Scientist: The target is a TonB-like protein from Flavobacterium: MGAVIPPNSMQEGTFKYNIIYNSTDLDVLPVPENGMKKFYAFFSKNYIVPKAREEFRGRCFIIFVIEKDGSLSNFNIVKNSPKEIGEEAIRVLKTSPNWIPGKLKDRIVRSSYVLPITIK

The starting antibody Fv, numbered sequentially along each chain, is: VH: EVKLLESGGGLVKPGGSLKLSCTASGINISLSYMSWVRQIPEKRLEWVASIINEEWIIYPDSVAGRFTISRDNVRNILYLQMSSLRSEDTALYYCARGGSFRYWGQGTLVTVSS VL: DIVMTQAAFSNPVTLGTSASISCRSTKSLLDEYGNTNLYWYLQKPGQSPQLLIYQVSLLASGVPNRFSSSGSGTDFTLRISRVEAEDVGVYYCAQSLLNRSTFGGGTKLEIK

A model of the two together, with the target as the first chain:
Amino acid sequence: MGAVIPPNSMQEGTFKYNIIYNSTDLDVLPVPENGMKKFYAFFSKNYIVPKAREEFRGRCFIIFVIEKDGSLSNFNIVKNSPKEIGEEAIRVLKTSPNWIPGKLKDRIVRSSYVLPITIK
Amino acid sequence: EVKLLESGGGLVKPGGSLKLSCTASGINISLSYMSWVRQIPEKRLEWVASIINEEWIIYPDSVAGRFTISRDNVRNILYLQMSSLRSEDTALYYCARGGSFRYWGQGTLVTVSS
Amino acid sequence: DIVMTQAAFSNPVTLGTSASISCRSTKSLLDEYGNTNLYWYLQKPGQSPQLLIYQVSLLASGVPNRFSSSGSGTDFTLRISRVEAEDVGVYYCAQSLLNRSTFGGGTKLEIK
Repeated sequence: MGAVIPPNSMQEGTFKYNIIYNSTDLDVLPVPENGMKKFYAFFSKNYIVPKAREEFRGRCFIIFVIEKDGSLSNFNIVKNSPKEIGEEAIRVLKTSPNWIPGKLKDRIVRSSYVLPITIK
Repeated sequence: EVKLLESGGGLVKPGGSLKLSCTASGINISLSYMSWVRQIPEKRLEWVASIINEEWIIYPDSVAGRFTISRDNVRNILYLQMSSLRSEDTALYYCARGGSFRYWGQGTLVTVSS
Repeated sequence: DIVMTQAAFSNPVTLGTSASISCRSTKSLLDEYGNTNLYWYLQKPGQSPQLLIYQVSLLASGVPNRFSSSGSGTDFTLRISRVEAEDVGVYYCAQSLLNRSTFGGGTKLEIK
């Protein structure tokens, strides 16, 4: 016996296996709504260096999904980035203004984005 | 119909410099991940530079500090400034679009030889 | 850097039969979203490389569905069903984790 799916939601609400493209494979890159320069300014203004790691210098990589509506989701810390540094980056990213989603063959798509964060 | 056309290759002595150009049409390079990939004749392909935006430029260790990727978004031209050239930099240099390298130019040959 | 390894030549194949080309990486190419960042290219004689497959399983535009790719982690296979004369060339695998692409040495497809 299958699950009952409301008629109006069947095309949108039942698609759990939407492809997540790598953003660097897209025809048009996703970008923050007001551009990368203002995005990094926003990030720098809101980022609070964790007290436990205030001596850290280097790079942290965060991967996340830019959804078709421009919201950001599914945040993860990539590689051996320090946990505290990455967790604070994710906290700030969750408050990000919307991004403009990327496109492949003129279609708006979900995509994953690797963001390098440099401390110092 | 995307077209990428490289130019600026030639013969240069070790230690010299050369600037490659890639004229793009059918895409807006300011909205694209753009790359340079080189191919040593009949051998391996090697990625050598990418620009996502002016704030995010990436190089492999083999060329870091010697090559500079840049672009003119108004004229839709991608550049590769190469300096401190070595014999191992001899290759056909392609302009390519995207992390998947979906579109490629024809390449421009750079020969570094004394 | 992640090293991609391919044999220089495939086993020769008869037109109309299947061919397989292997590729191995020194590190897993799987990301947090279940995507595997593996790519396949064909360089036909005298031409620039052309993208065949991205993210292991996604065909590039205009590539016939007789091309497919499989594999996980570090071992990958490109399969060509019903090989045609136009499939002759060198096949490259590549990875692009953290946008730092590296290519295999290429495998030349041979027809009997």

Colleague: Every structure and outcome here is a computed prediction, with no binding measurements behind it.

Scientist: Does heavy G99→S, in CDR-H3, cost us anything in binding to the target?

Colleague: Yes, predicted binding weakens, so the starting design stays. The glycine forms a backbone-to-backbone hydrogen bond with target T24, and with serine the antibody cannot be placed reliably. Glycine has no side chain and can adopt backbone angles that other residues resist, so this close approach may depend on its size or flexibility.

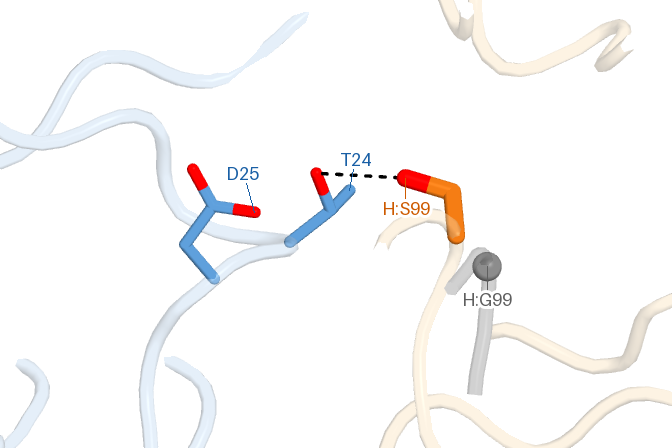
Heavy G99→S beside target T24 and D25, with the old residue in gray, the new one in orange and target residues in blue. Each close-up shows one of several predicted models, with close polar atoms joined by dashes; some don't hold up in repeat predictions, and the text doesn't count them.

Scientist: Verdict on heavy I52→M, in CDR-H2?

Colleague: Beneficial in the prediction, making this the best design so far. Isoleucine has no consistent contact with the target, whereas methionine rests against target L29 and Y113. Both side chains are hydrophobic, but methionine is longer and unbranched, which probably lets it reach that nonpolar patch.

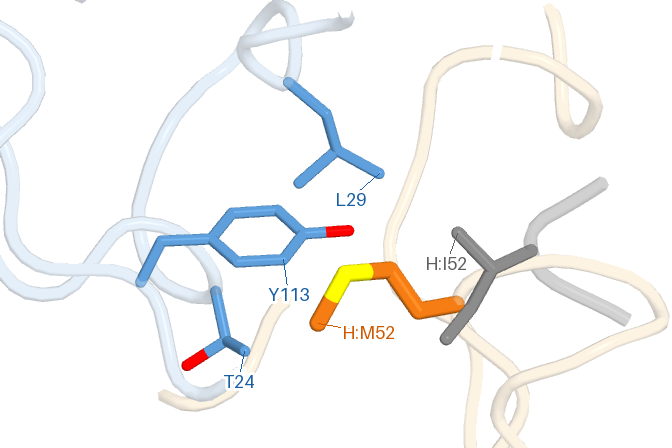
Heavy I52→M with target T24, L29 and Y113.

Scientist: Would heavy S100→V/light L59→S hurt how this binder sticks to the target?

Colleague: Yes, it's predicted to hurt badly, and neither replacement is kept. Heavy S100, in CDR-H3, hydrogen-bonds through its backbone to target D25, while light L59, in CDR-L2, has no regular partner at this stage. The variant gives no trustworthy binding geometry. Branched valine might distort the heavy loop, but either replacement could be responsible.

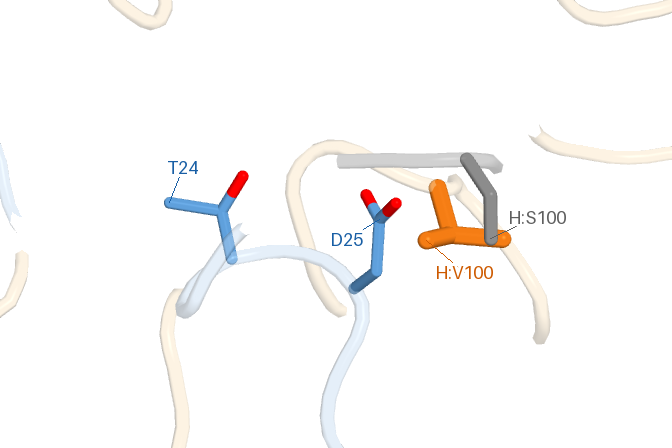
Heavy S100→V with target T24 and D25.

Scientist: Does light S61→L, in CDR-L2, cost us any binding?

Colleague: No cost; predicted binding holds, though without a gain the serine stays. It only grazes target K105, and leucine finds no lasting contact as the antibody shifts position. The extra hydrophobic surface seems to have nothing to settle against.

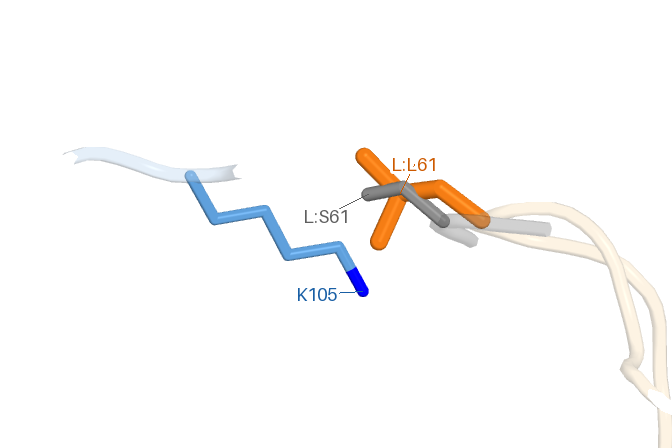
Light S61→L near target K105.

Scientist: What's the verdict on heavy R97→E/light E32→S?

Colleague: Detrimental to modelled binding, so both are dropped. Heavy R97, in CDR-H3, makes a salt bridge with target D27 and a hydrogen bond to its backbone. Glutamate loses both. In CDR-L1, light E32 lies against target N76, which the shorter serine hardly reaches. Elsewhere, heavy R102 gains a hydrogen bond to the backbone of target L26, and light Y33 loses its packing against target N74. Reversing the charge opposite an aspartate is the likeliest cause, although the pair doesn't isolate it.

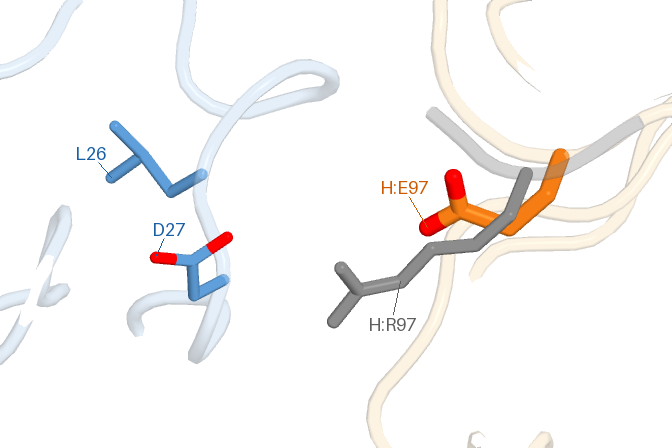
Heavy R97→E with target L26 and D27.

Scientist: Would heavy S100→Y hurt the antibody's hold on the target?

Colleague: Yes, it's expected to hurt, and serine is retained. Tyrosine preserves the backbone hydrogen bond to target D25 and adds packing against that residue, but light Y39 loses its hydrogen bond to target N22. The bulky ring may disturb the neighboring polar contacts, costing more than it adds.

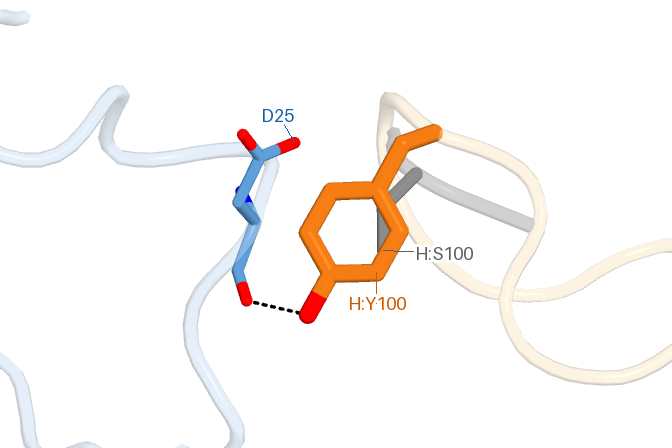
Heavy S100→Y beside target D25.

Scientist: Is there a binding cost to heavy L31→K, in CDR-H1?

Colleague: No, it gains predicted binding, and it joins heavy M52 in the best design so far. Leucine has a backbone-to-backbone hydrogen bond with target L29, while lysine merely brushes that residue. The contacts don't explain this improvement.

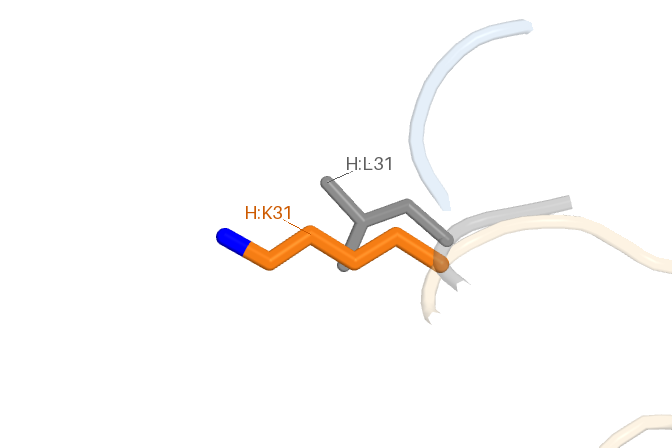
Heavy L31→K, with no target residue near enough to be drawn.

Scientist: Verdict on light N35→D/N37→S, both in CDR-L1?

Colleague: Strongly detrimental, as computed, so both asparagines stay. Light N35 hydrogen-bonds to the backbone of target I20, and light N37 to target N22. With both replaced, the antibody's placement becomes uncertain. Aspartate lacks the amide's hydrogen-bond donor and adds a charge, while serine has a shorter reach, so either could undo these bonds.

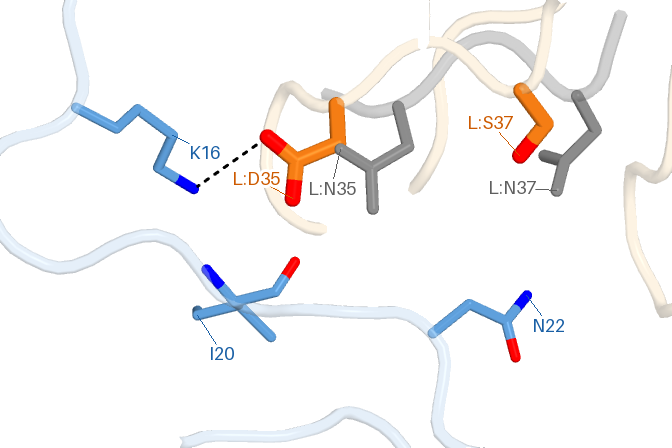
Light N35→D/N37→S with target K16, I20 and N22.

Scientist: Would heavy S32→D, in CDR-H1, hurt how the binder sticks?

Colleague: Yes, it's predicted to hurt a great deal, and it isn't kept. Both residues make only glancing contact with target L29, but the antibody sits differently with aspartate. Target D27 is nearby, so repulsion between the two acids is a plausible reason.

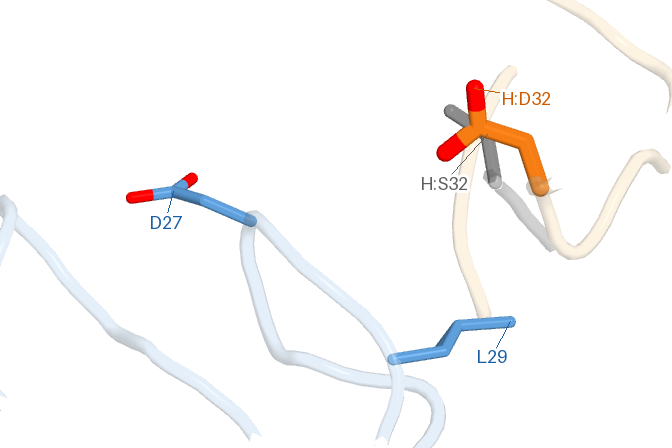
Heavy S32→D near target D27 and L29.

Scientist: Does heavy G99→E cost us anything?

Colleague: Yes, a large loss of binding is predicted, so glycine remains. Where glycine bonds to the backbone of target T24, the glutamate variant has no dependable placement. Since serine also fares poorly here, there may be little room for any side chain, and a negative charge near target D25 could add to the problem.

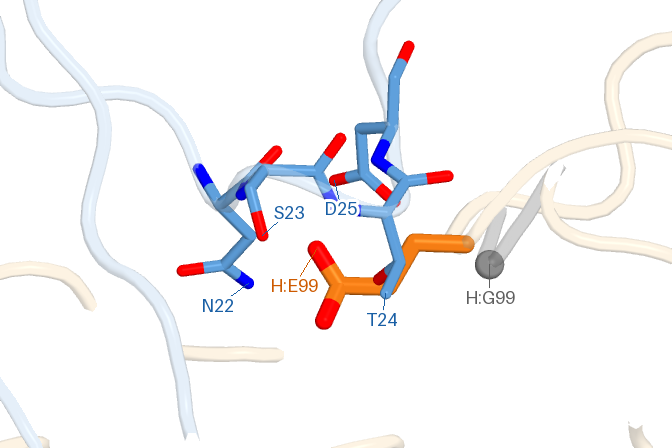
Heavy G99→E, laid onto the earlier design's pose, with target N22, S23, T24 and D25.

Scientist: And the verdict on heavy I57→Q, in CDR-H2?

Colleague: Neutral in the prediction, so the best design so far keeps isoleucine. Either residue just skims target R59. Heavy N53 and E55 pick up contact with target M36, while light Y54 loses its packing against target Y21 and light N99 its hydrogen bond to target T24. Those changes may roughly cancel.

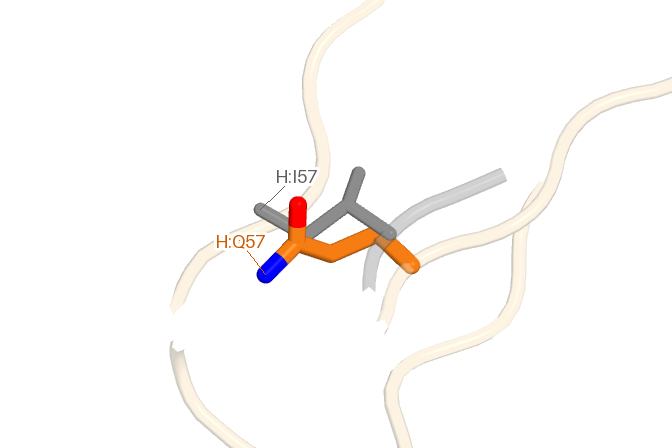
Heavy I57→Q, with no target residue close enough to show.

Scientist: Would light E32→T hurt binding?

Colleague: No, the prediction shows no real effect, and glutamate stays. Threonine lies against target N76 as glutamate does, although light Y33 loses its hydrogen bond to that residue. The negative charge at light position 32 therefore seems dispensable in this design.

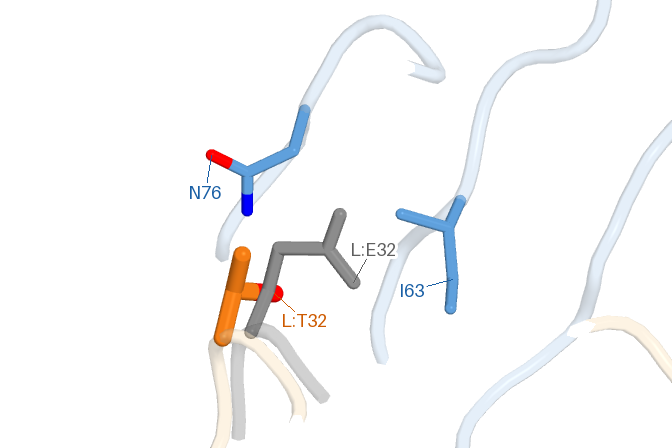
Light E32→T with target I63 and N76.

Scientist: Does heavy M52→I, restoring the starting residue, cost us any binding?

Colleague: Yes, modelled binding falls sharply, so methionine is kept. Its packing against target L29 and Y113 shrinks to a faint touch on L29. Hydrogen bonds also disappear between heavy W56 and the backbone of target V114, heavy S100 and target D25, and light Y33 and target N76. New packing elsewhere, including light E32 against target I63, doesn't compensate. Methionine's reach may help seat the wider interface.

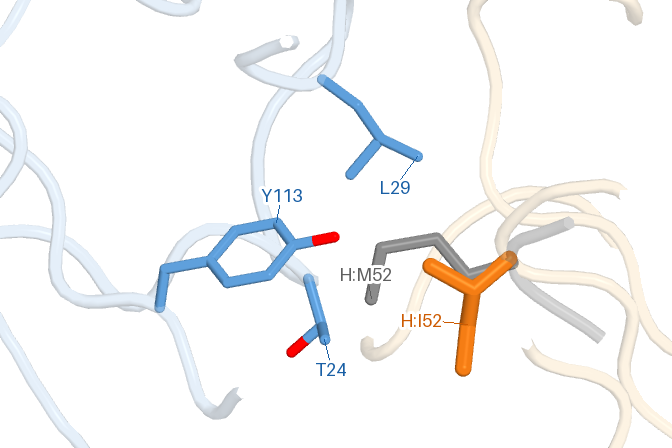
Heavy M52→I with target T24, L29 and Y113.

Scientist: Verdict on heavy E55→Y/light Y33→L?

Colleague: Strongly beneficial for predicted binding, and both enter the best design so far. In CDR-H2, heavy E55 contacts only target Y40, whereas tyrosine spreads across M36, K37 and Y40 on a target helix. Its ring probably suits the nonpolar parts of those side chains.

In CDR-L1, leucine keeps light Y33's packing against target I63, V65, N74 and S112. It gives up contact with target I20 and F64, along with hydrogen bonds to target N76 and the backbones of I63, F64 and N74. The antibody also shifts: heavy R102 bonds to the backbone of target D25, and light E32 reaches target V78 and bonds to the backbone of K79, while heavy W56 loses its hydrogen bond to target V114. Better overall seating may outweigh the lost bonds, but neither replacement can take the credit alone.

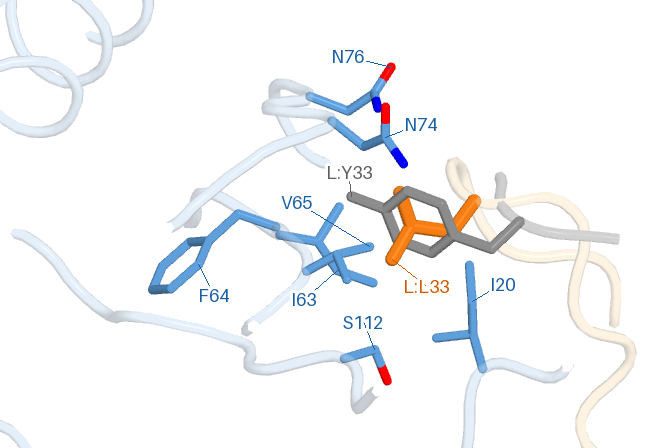
Light Y33→L with target I20, I63, F64, V65, N74, N76 and S112.

Scientist: Would light S57→N, in CDR-L2, hurt how the binder sticks?

Colleague: No, little effect is expected, and serine stays. Both residues make the same backbone-to-backbone hydrogen bond with target M10, which probably explains why this side-chain change matters so little.

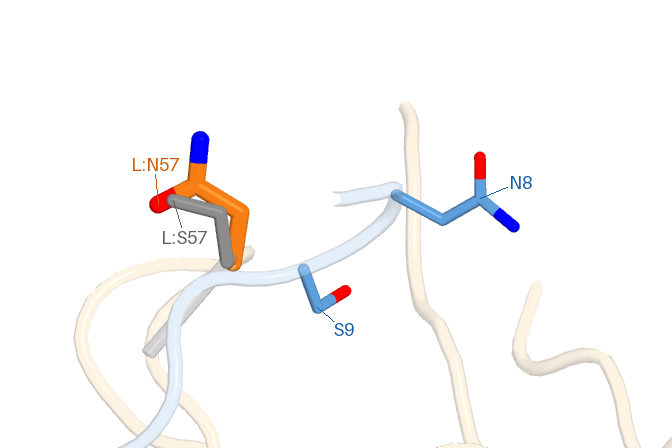
Light S57→N near target N8 and S9.

Scientist: Which design is best overall?

Colleague: The one carrying heavy L31→K/I52→M/E55→Y and light Y33→L. It is predicted to bind far better than the starting design, with a confidently modelled interface: VH: EVKLLESGGGLVKPGGSLKLSCTASGINISKSYMSWVRQIPEKRLEWVASIMNEYWIIYPDSVAGRFTISRDNVRNILYLQMSSLRSEDTALYYCARGGSFRYWGQGTLVTVSS VL: DIVMTQAAFSNPVTLGTSASISCRSTKSLLDELGNTNLYWYLQKPGQSPQLLIYQVSLLASGVPNRFSSSGSGTDFTLRISRVEAEDVGVYYCAQSLLNRSTFGGGTKLEIK

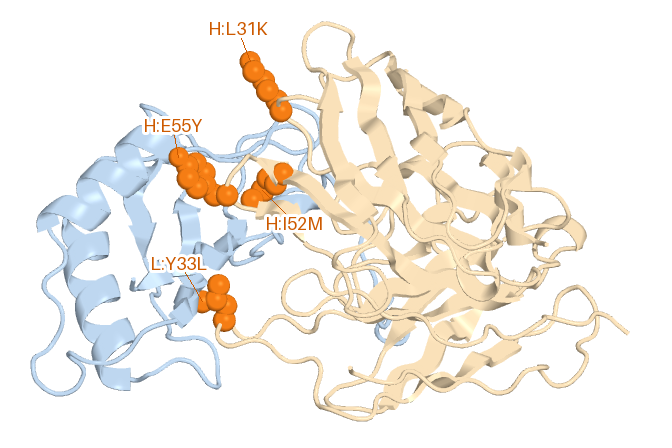
The whole final complex, with the target in pale blue, the binder in pale orange and side chains that differ from the start as orange spheres.

Scientist: So what does this target want from a binder?

Colleague: The predictions favor a closely fitted polar center with hydrophobic contacts around it. Target N22, T24, D25 and D27 are best met by a positive heavy R97, glycine at heavy 99, a small serine at heavy 100, and hydrogen-bonding side chains at light N35, N37 and Y39. Light CDR-L2 adds backbone hydrogen bonds to target M10 and E12.

Around that center, they favor a long, flexible methionine at heavy 52 for target L29 and Y113, with aromatic heavy W56 against target F61, V114 and P116. Tyrosine at heavy 55 on the target helix and leucine at light 33 on target I63 and V65 are favored as a pair. Lysine at heavy 31 also helps, for unclear reasons.

The replacements at heavy 57 and light 57 and 61, and threonine at light 32, make little predicted difference. What the predictions argue against is a side chain at heavy 99, bulk at heavy 100, replacing light N35 and N37 together, and acidic residues near target D25 and D27.